The binder covered a mostly β-sheet face of an iron-sulfur cluster assembly accessory protein from Cytophagales. Phenylalanines and isoleucines gave this surface a hydrophobic middle, bordered by a helix and by charged side chains. All structures and outcomes described here were predicted by a model, and none was measured.

Target sequence: MLKEFPIKISEKALSEIKHIFEKKNIPPEYGLRIGMKGAGCAGTSFIIGFDKKNDDDETYEKENIQVYISKKHLMYVFGAEVDFVENEIERGFVFNN

Starting minibinder, 63 residues: GPPPVIKPWFLSDPETPALWLVSVPPDATDEEVEEFALELAKYLDPGAGVVWDPEDEEYKIIR

In silico complex, binder last:
């Protein structure tokens, strides 16, 4: 049975991620990393980046994008939602948990 | 209240093709964006700093 992808990523967020992937010429062996950085920065924050797979990653695929999530982060990111907002006031990613 | 919108500022590593999104509030000043970029760079590599690269329009990790 296939593992369920633990994070919601909206269509707008996926489109922007694909656009960045192409614009920055990110190598095809790189995927989207979703993770967390520690408490030293006023608590825990989500991080997102393009990175190689690590040995401790769970790997998922969302619409032809490889997604890497460190096993140690899975319980913390489970159920998170990544969206992208673009209007005349603001433009950026939104992380909901 | 509503979750903050995070502008997609970039942090790259000249030693690898890794690219990271610097999470900032939408009203962050240039100085605040640099502080967030530095914080992320040090999380990735505690000895690192950052510099703005105007040609690539991104922050770069410096070691």

Each trial was compared with the best design up to that point, called the parent sequence.

## Trial 1: S12R

Binder Ser12, in the first strand, had no assignable contacts because the starting design could not be placed reliably. S12R produced a large predicted gain and became the parent sequence. Arg12 hydrogen-bonded to the backbone of target Lys24, suggesting that its long side chain helped anchor the binder at the helix end.

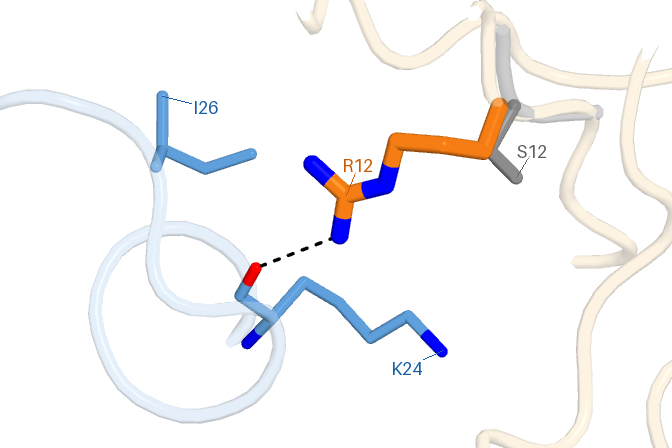
S12R beside target Lys24 and Ile26, with the old side chain gray, the new one orange and target residues blue. Each close-up shows one of several predicted models, with close polar atoms joined by dashes; only those that persist from model to model count as bonds in the text.

## Trial 2: S23F

Ser23, in the binder's second strand, made no consistent target contact. S23F ranked about the same and was not kept. Phe23 lay against target Ile48, Phe93 and Phe95, and binder Pro8 reached Phe93. However, binder Thr16, Ala18 and Leu21 lost contact with target Tyr30, Asp51 and Phe93, respectively, perhaps cancelling the benefit.

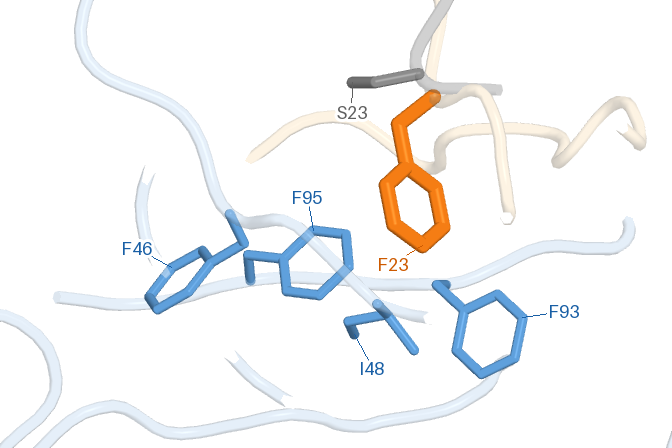
S23F with target Phe46, Ile48, Phe93 and Phe95.

## Trial 3: P54E

P54E replaced a binder loop proline that had no lasting target contact. The variant came out behind in the prediction. Glu54 found no partner either, and three peripheral contacts disappeared: binder Thr16 with target Tyr30, Ala18 with Asp51, and Glu57 with Lys24. Losing proline's rigidity may have acted indirectly.

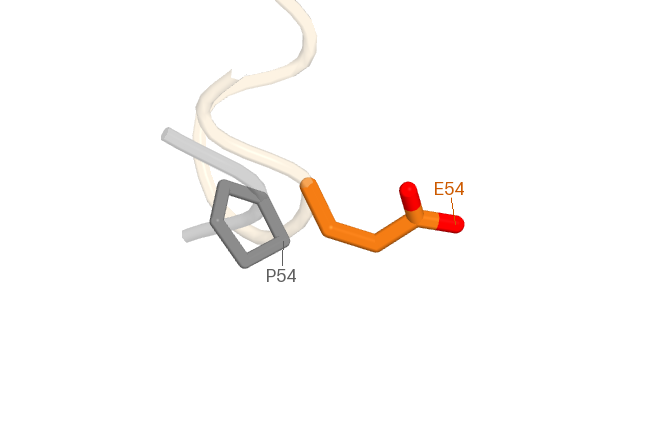
P54E, with no target residue near enough to draw.

## Trial 4: P17G and E39D

Binder Pro17, in the second strand, rested against target Pro27 and Tyr30, while Glu39 in the binder helix formed a salt bridge with target Lys37. Together, P17G and E39D left the prediction essentially level, so the parent sequence stood. Gly17 only grazed those two residues, and Asp39 preserved the bridge. The proline's packing appeared dispensable.

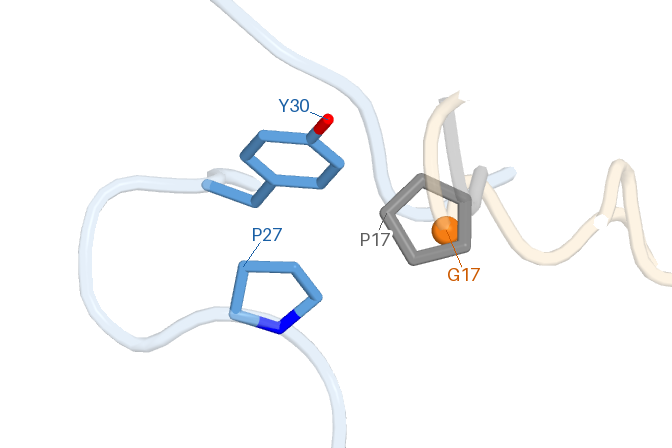
P17G near target Pro27 and Tyr30.

## Trial 5: P3I and K7R

Binder loop residue Pro3 contacted target Val94 and Asn96, and first-strand Lys7 brushed target Arg91 and Gly92. With P3I and K7R, the design ranked worse. Ile3 retained only Val94, Arg7 made merely glancing contacts, and the peripheral contacts of binder Thr16, Ala18 and Glu57 were lost. Neither change could be blamed separately.

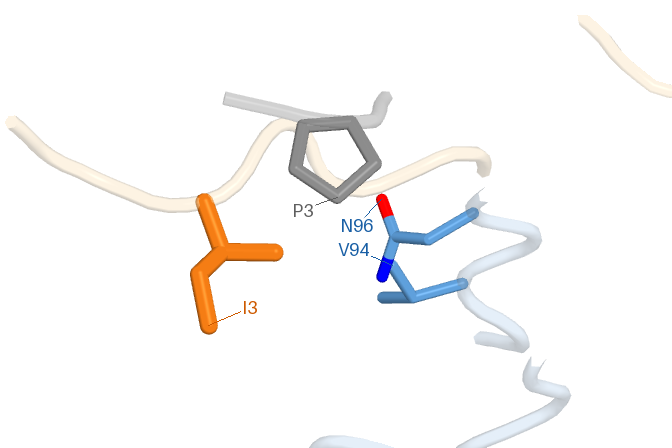
P3I near target Val94 and Asn96, with the old binder laid onto the new pose.

## Trial 6: I6L and P8F

In the binder's first strand, Ile6 shared a backbone hydrogen bond with target Phe93 and leaned on Phe95, while Pro8 skimmed target Arg91 and Gly92. I6L with P8F brought a large predicted loss. The binder could no longer be placed reliably, leaving no contacts to interpret. Disturbed strand pairing was one possible cause.

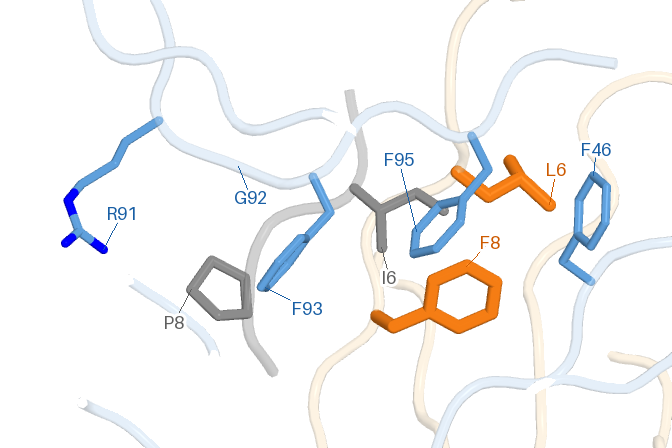
I6L and P8F laid onto the earlier design's pose, near target Arg91, Gly92, Phe93 and Phe95.

## Trial 7: P26H

P26H changed a binder loop proline in light contact with target Glu90. By the model, the variant was less likely to bind. His26 pressed against Glu90 and hydrogen-bonded to it, but binder Thr16, Ala18 and Glu57 lost their peripheral contacts. The local bond apparently did not repay the losses elsewhere.

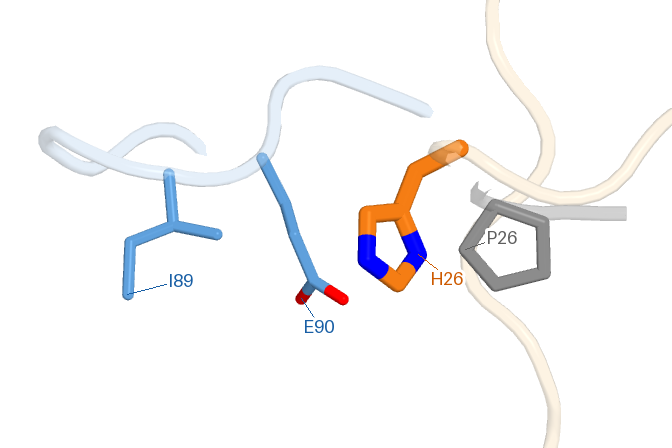
P26H beside target Ile89 and Glu90.

## Trial 8: A18F

Ala18, in the binder's second strand, sat against target Asp51. A18F ranked far worse. No dependable binding arrangement emerged, plausibly because an aromatic ring could not fit where a methyl group had met the target.

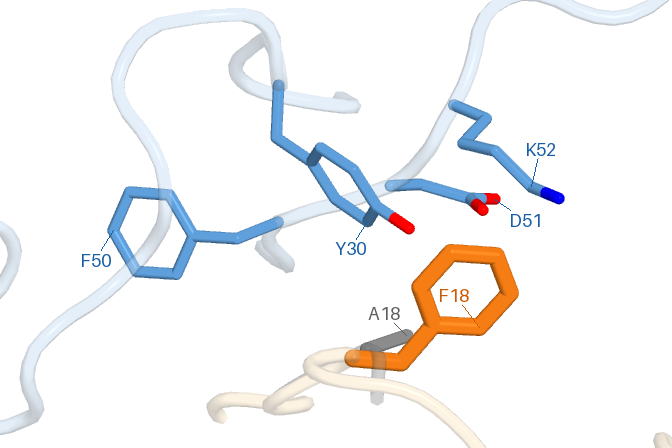
A18F with target Tyr30, Phe50, Asp51 and Lys52.

## Trial 9: V5I and K7Q

Binder loop residue Val5 nestled against target Val85, Glu90 and Gly92, and Lys7 lightly touched target Arg91 and Gly92. Combining V5I and K7Q gave a predicted loss. Ile5 no longer met Val85, Gln7 stayed marginal, and the peripheral contacts of binder Thr16, Ala18 and Glu57 dropped away. Isoleucine may have fitted poorly, though its effect was not isolated.

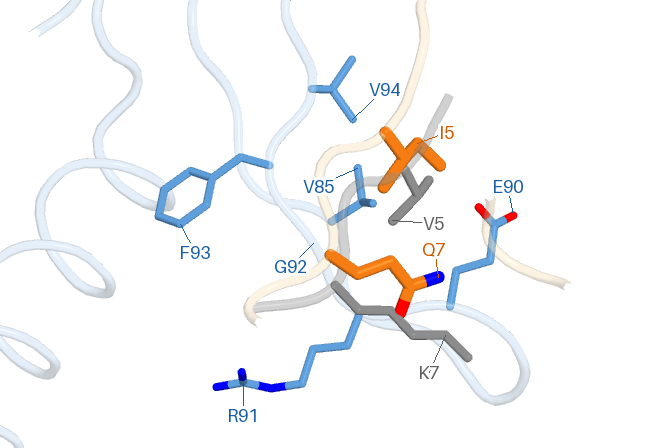
V5I and K7Q near target Val85, Glu90, Arg91 and Gly92.

## Trial 10: D56E

Asp56, in a binder loop, hydrogen-bonded through its backbone to target Lys24. D56E, which lengthened the side chain and kept its charge, came out behind in the prediction. Glu56 made the same bond, so the contacts did not explain the result.

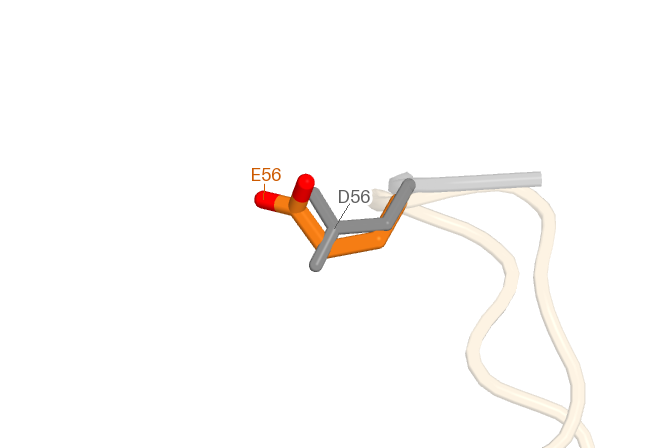
D56E, with no target residue close enough to show.

## Trial 11: R12E

R12E reversed the charge of the binder arginine bonded to the backbone of target Lys24. The model rated this variant far less likely to bind and could not place it reliably. Glutamate cannot donate a side-chain hydrogen bond to a backbone carbonyl, and the original serine was probably too short to reach. Both results suggested a need for a long donor.

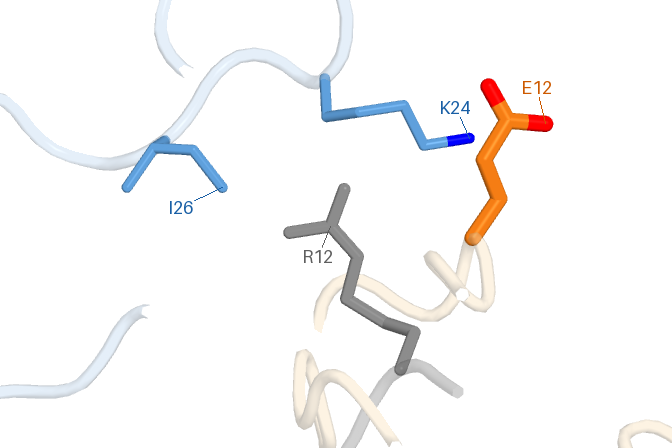
R12E laid onto the earlier design's pose, beside target Lys24 and Ile26.

## Trial 12: I6L and P17G

Binder Ile6 paired with the backbone of target Phe93 and contacted Phe95, while binder Pro17 lay against target Pro27 and Tyr30. I6L with P17G ranked better, and both entered the parent sequence. Leu6 kept isoleucine's interactions, Gly17 made only faint contact, and binder Pro8 now met target Phe93. A subtle reseating may have helped, but neither change was tested alone. Leucine's acceptance here made P8F the likelier problem in trial 6.

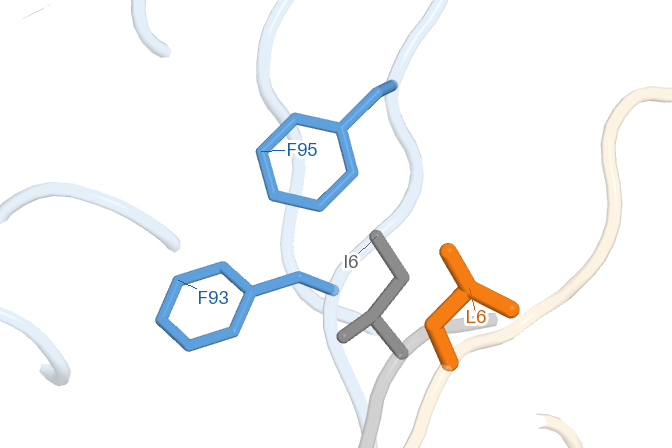
I6L with target Phe93 and Phe95.

## Trial 13: V5H and L40F

Binder Val5 now contacted target Val85, Glu90, Gly92 and Val94, and Leu40 in the binder helix just reached target Ile47. V5H with L40F came out far behind in the prediction. Phe40 settled against Ile47 and some contacts formed elsewhere, but His5 only grazed target Arg91. Binder Pro3 left Val94, and Leu6 lost both its backbone bond and its packing. Histidine may have dislodged this segment, although L40F could have contributed.

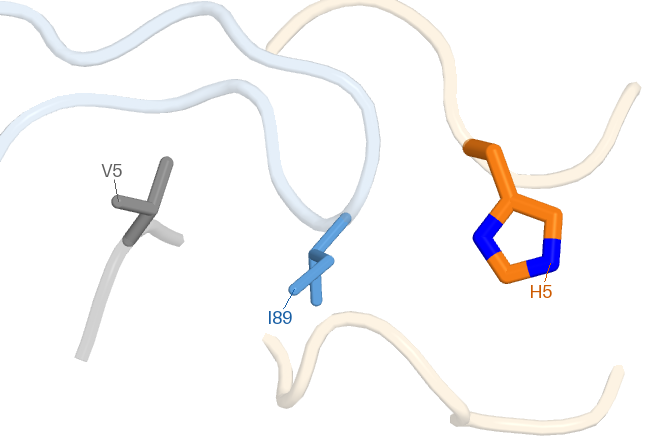
V5H near target Ile89, with the old binder laid onto the new pose.

## Trial 14: V5L

V5L enlarged the binder valine lying against target Val85, Glu90, Gly92 and Val94. The result was a predicted loss. Leu5 touched the same residues, so the contacts offered no explanation. Valine's compact, β-branched shape may simply have suited the site better.

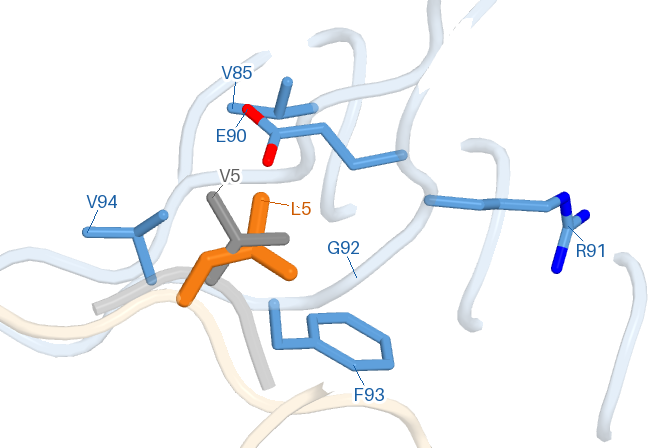
V5L among target Val85, Glu90, Gly92 and Val94.

## Trial 15: S23F

In the parent sequence carrying Leu6 and Gly17, binder Ser23 made slight contact with target Phe95. S23F came out ahead in the prediction and was carried forward. Phe23 joined target Ile48, Phe93 and Phe95, and binder Leu21 again gave up Phe93. Unlike in trial 2, the contacts of binder Thr16 and Ala18 survived, which may have let the added hydrophobic burial pay off.

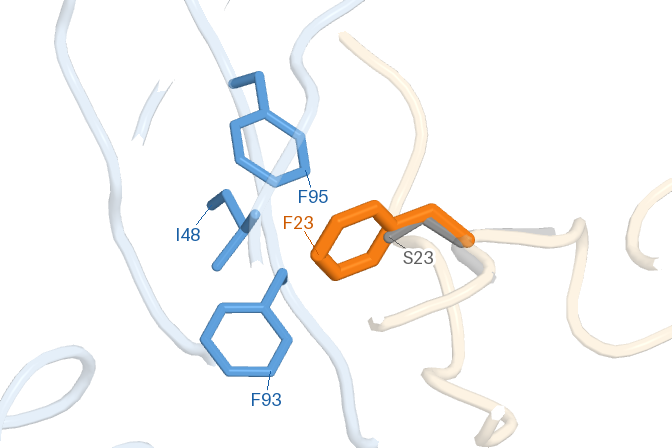
S23F with target Ile48, Phe93 and Phe95.

## Trial 16: L6V

Binder Leu6 held a backbone hydrogen bond to target Phe93 and rested on Phe95. L6V made no appreciable difference to the prediction and was not adopted. Val6 kept both interactions and also lay against Phe93. The position seemed tolerant of aliphatic side chains, perhaps because its hydrogen bond used the main chain.

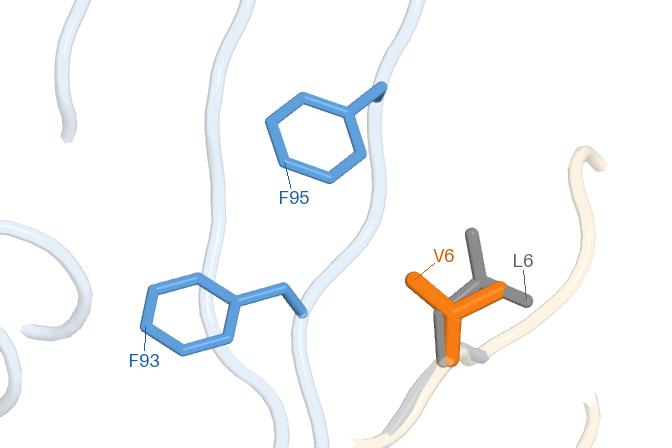
L6V beside target Phe93 and Phe95.

## Trial 17: V5N

V5N put a polar amide where binder Val5 met target Val85, Glu90, Gly92 and Val94. The design was less likely to bind, by the model. Asn5 had no stable partner, and binder Pro3 and Leu6 lost their contacts, as in trial 13. Binder Lys7 gained target Arg91, and Leu21 regained target Phe93, without making up the difference. Valine's nonpolar fit probably held the neighboring strand in place.

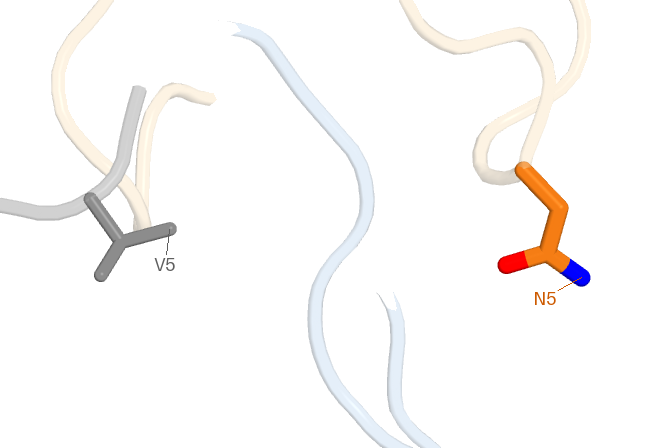
V5N, with the old binder laid onto the new pose and no target residue near enough to draw.

## Trial 18: L21W

Leu21, in the binder's second strand, paired with the backbone of target Ile48 and contacted Phe50. L21W ranked worse. Trp21 kept these interactions and spread across target Ile17, Ile20, Ile48 and Phe93. The added contacts did not account for the loss, though the bulky indole may have crowded the site.

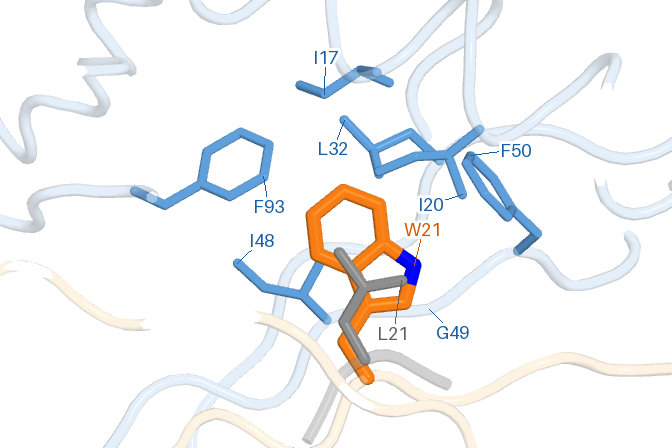
L21W among target Ile17, Ile20, Ile48, Phe50 and Phe93.

## Trial 19: F10L and A18L

Phe10, in the binder's first strand, covered target Ile20 and Lys24, and binder Ala18 abutted target Asp51. F10L with A18L caused a large predicted loss. Leu10 kept its partners, and Leu18 added target Tyr30. Among other shifts, binder Leu19 traded target Phe50 for Phe21, and Arg12 lost its hydrogen bond, ending up near the like charge of target Lys24. Together with A18F, this hinted that bulk at position 18 displaced the binder, though F10L could not be cleared.

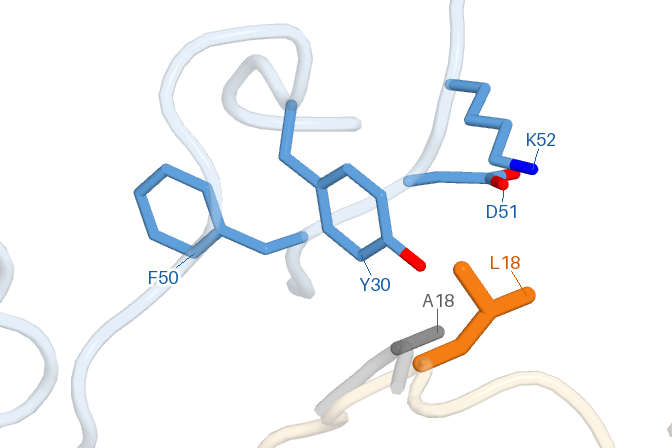
A18L with target Tyr30, Phe50, Asp51 and Lys52.

## The best design and what the predictions favored

The best design came from trial 15 and carried I6L, S12R, P17G and S23F. It ranked far better than the start, with a confidently predicted interface.

Final sequence: GPPPVLKPWFLRDPETGALWLVFVPPDATDEEVEEFALELAKYLDPGAGVVWDPEDEEYKIIR

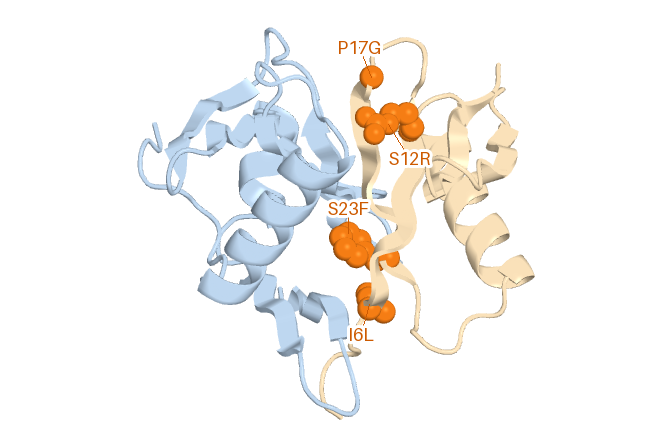
The whole final complex, with the target pale blue, the binder pale orange and side chains that differ from the start as orange spheres.

The predictions favored a binder that paired with two target strands, through backbone bonds from binder Leu6 to target Phe93 and from binder Leu19 and Leu21 to target Phe50 and Ile48. Along these binder segments they preferred valine at position 5, an aliphatic residue at 6, alanine at 18 and leucine at 21. Phenylalanine at 23 helped once Leu6 and Gly17 were present.

At the target helix, the model favored a long hydrogen-bond donor, arginine, at binder position 12. Target Lys24 was further surrounded by binder Phe10, the backbones of Asp56 and Glu57, and a salt bridge from Glu58. Elsewhere, binder Trp20 and Tyr43 covered target Ile47, and an acidic residue at binder position 39 paired with target Lys37.

The predictions argued against negative charge at binder position 12, polar or larger residues at 5, added bulk at 18, 21 and probably 8, glutamate at 56, and the replacements tried for loop prolines 26 and 54. Overall, they favored side chains that fitted while preserving the strand pairing and peripheral contacts over those that merely touched more of the target.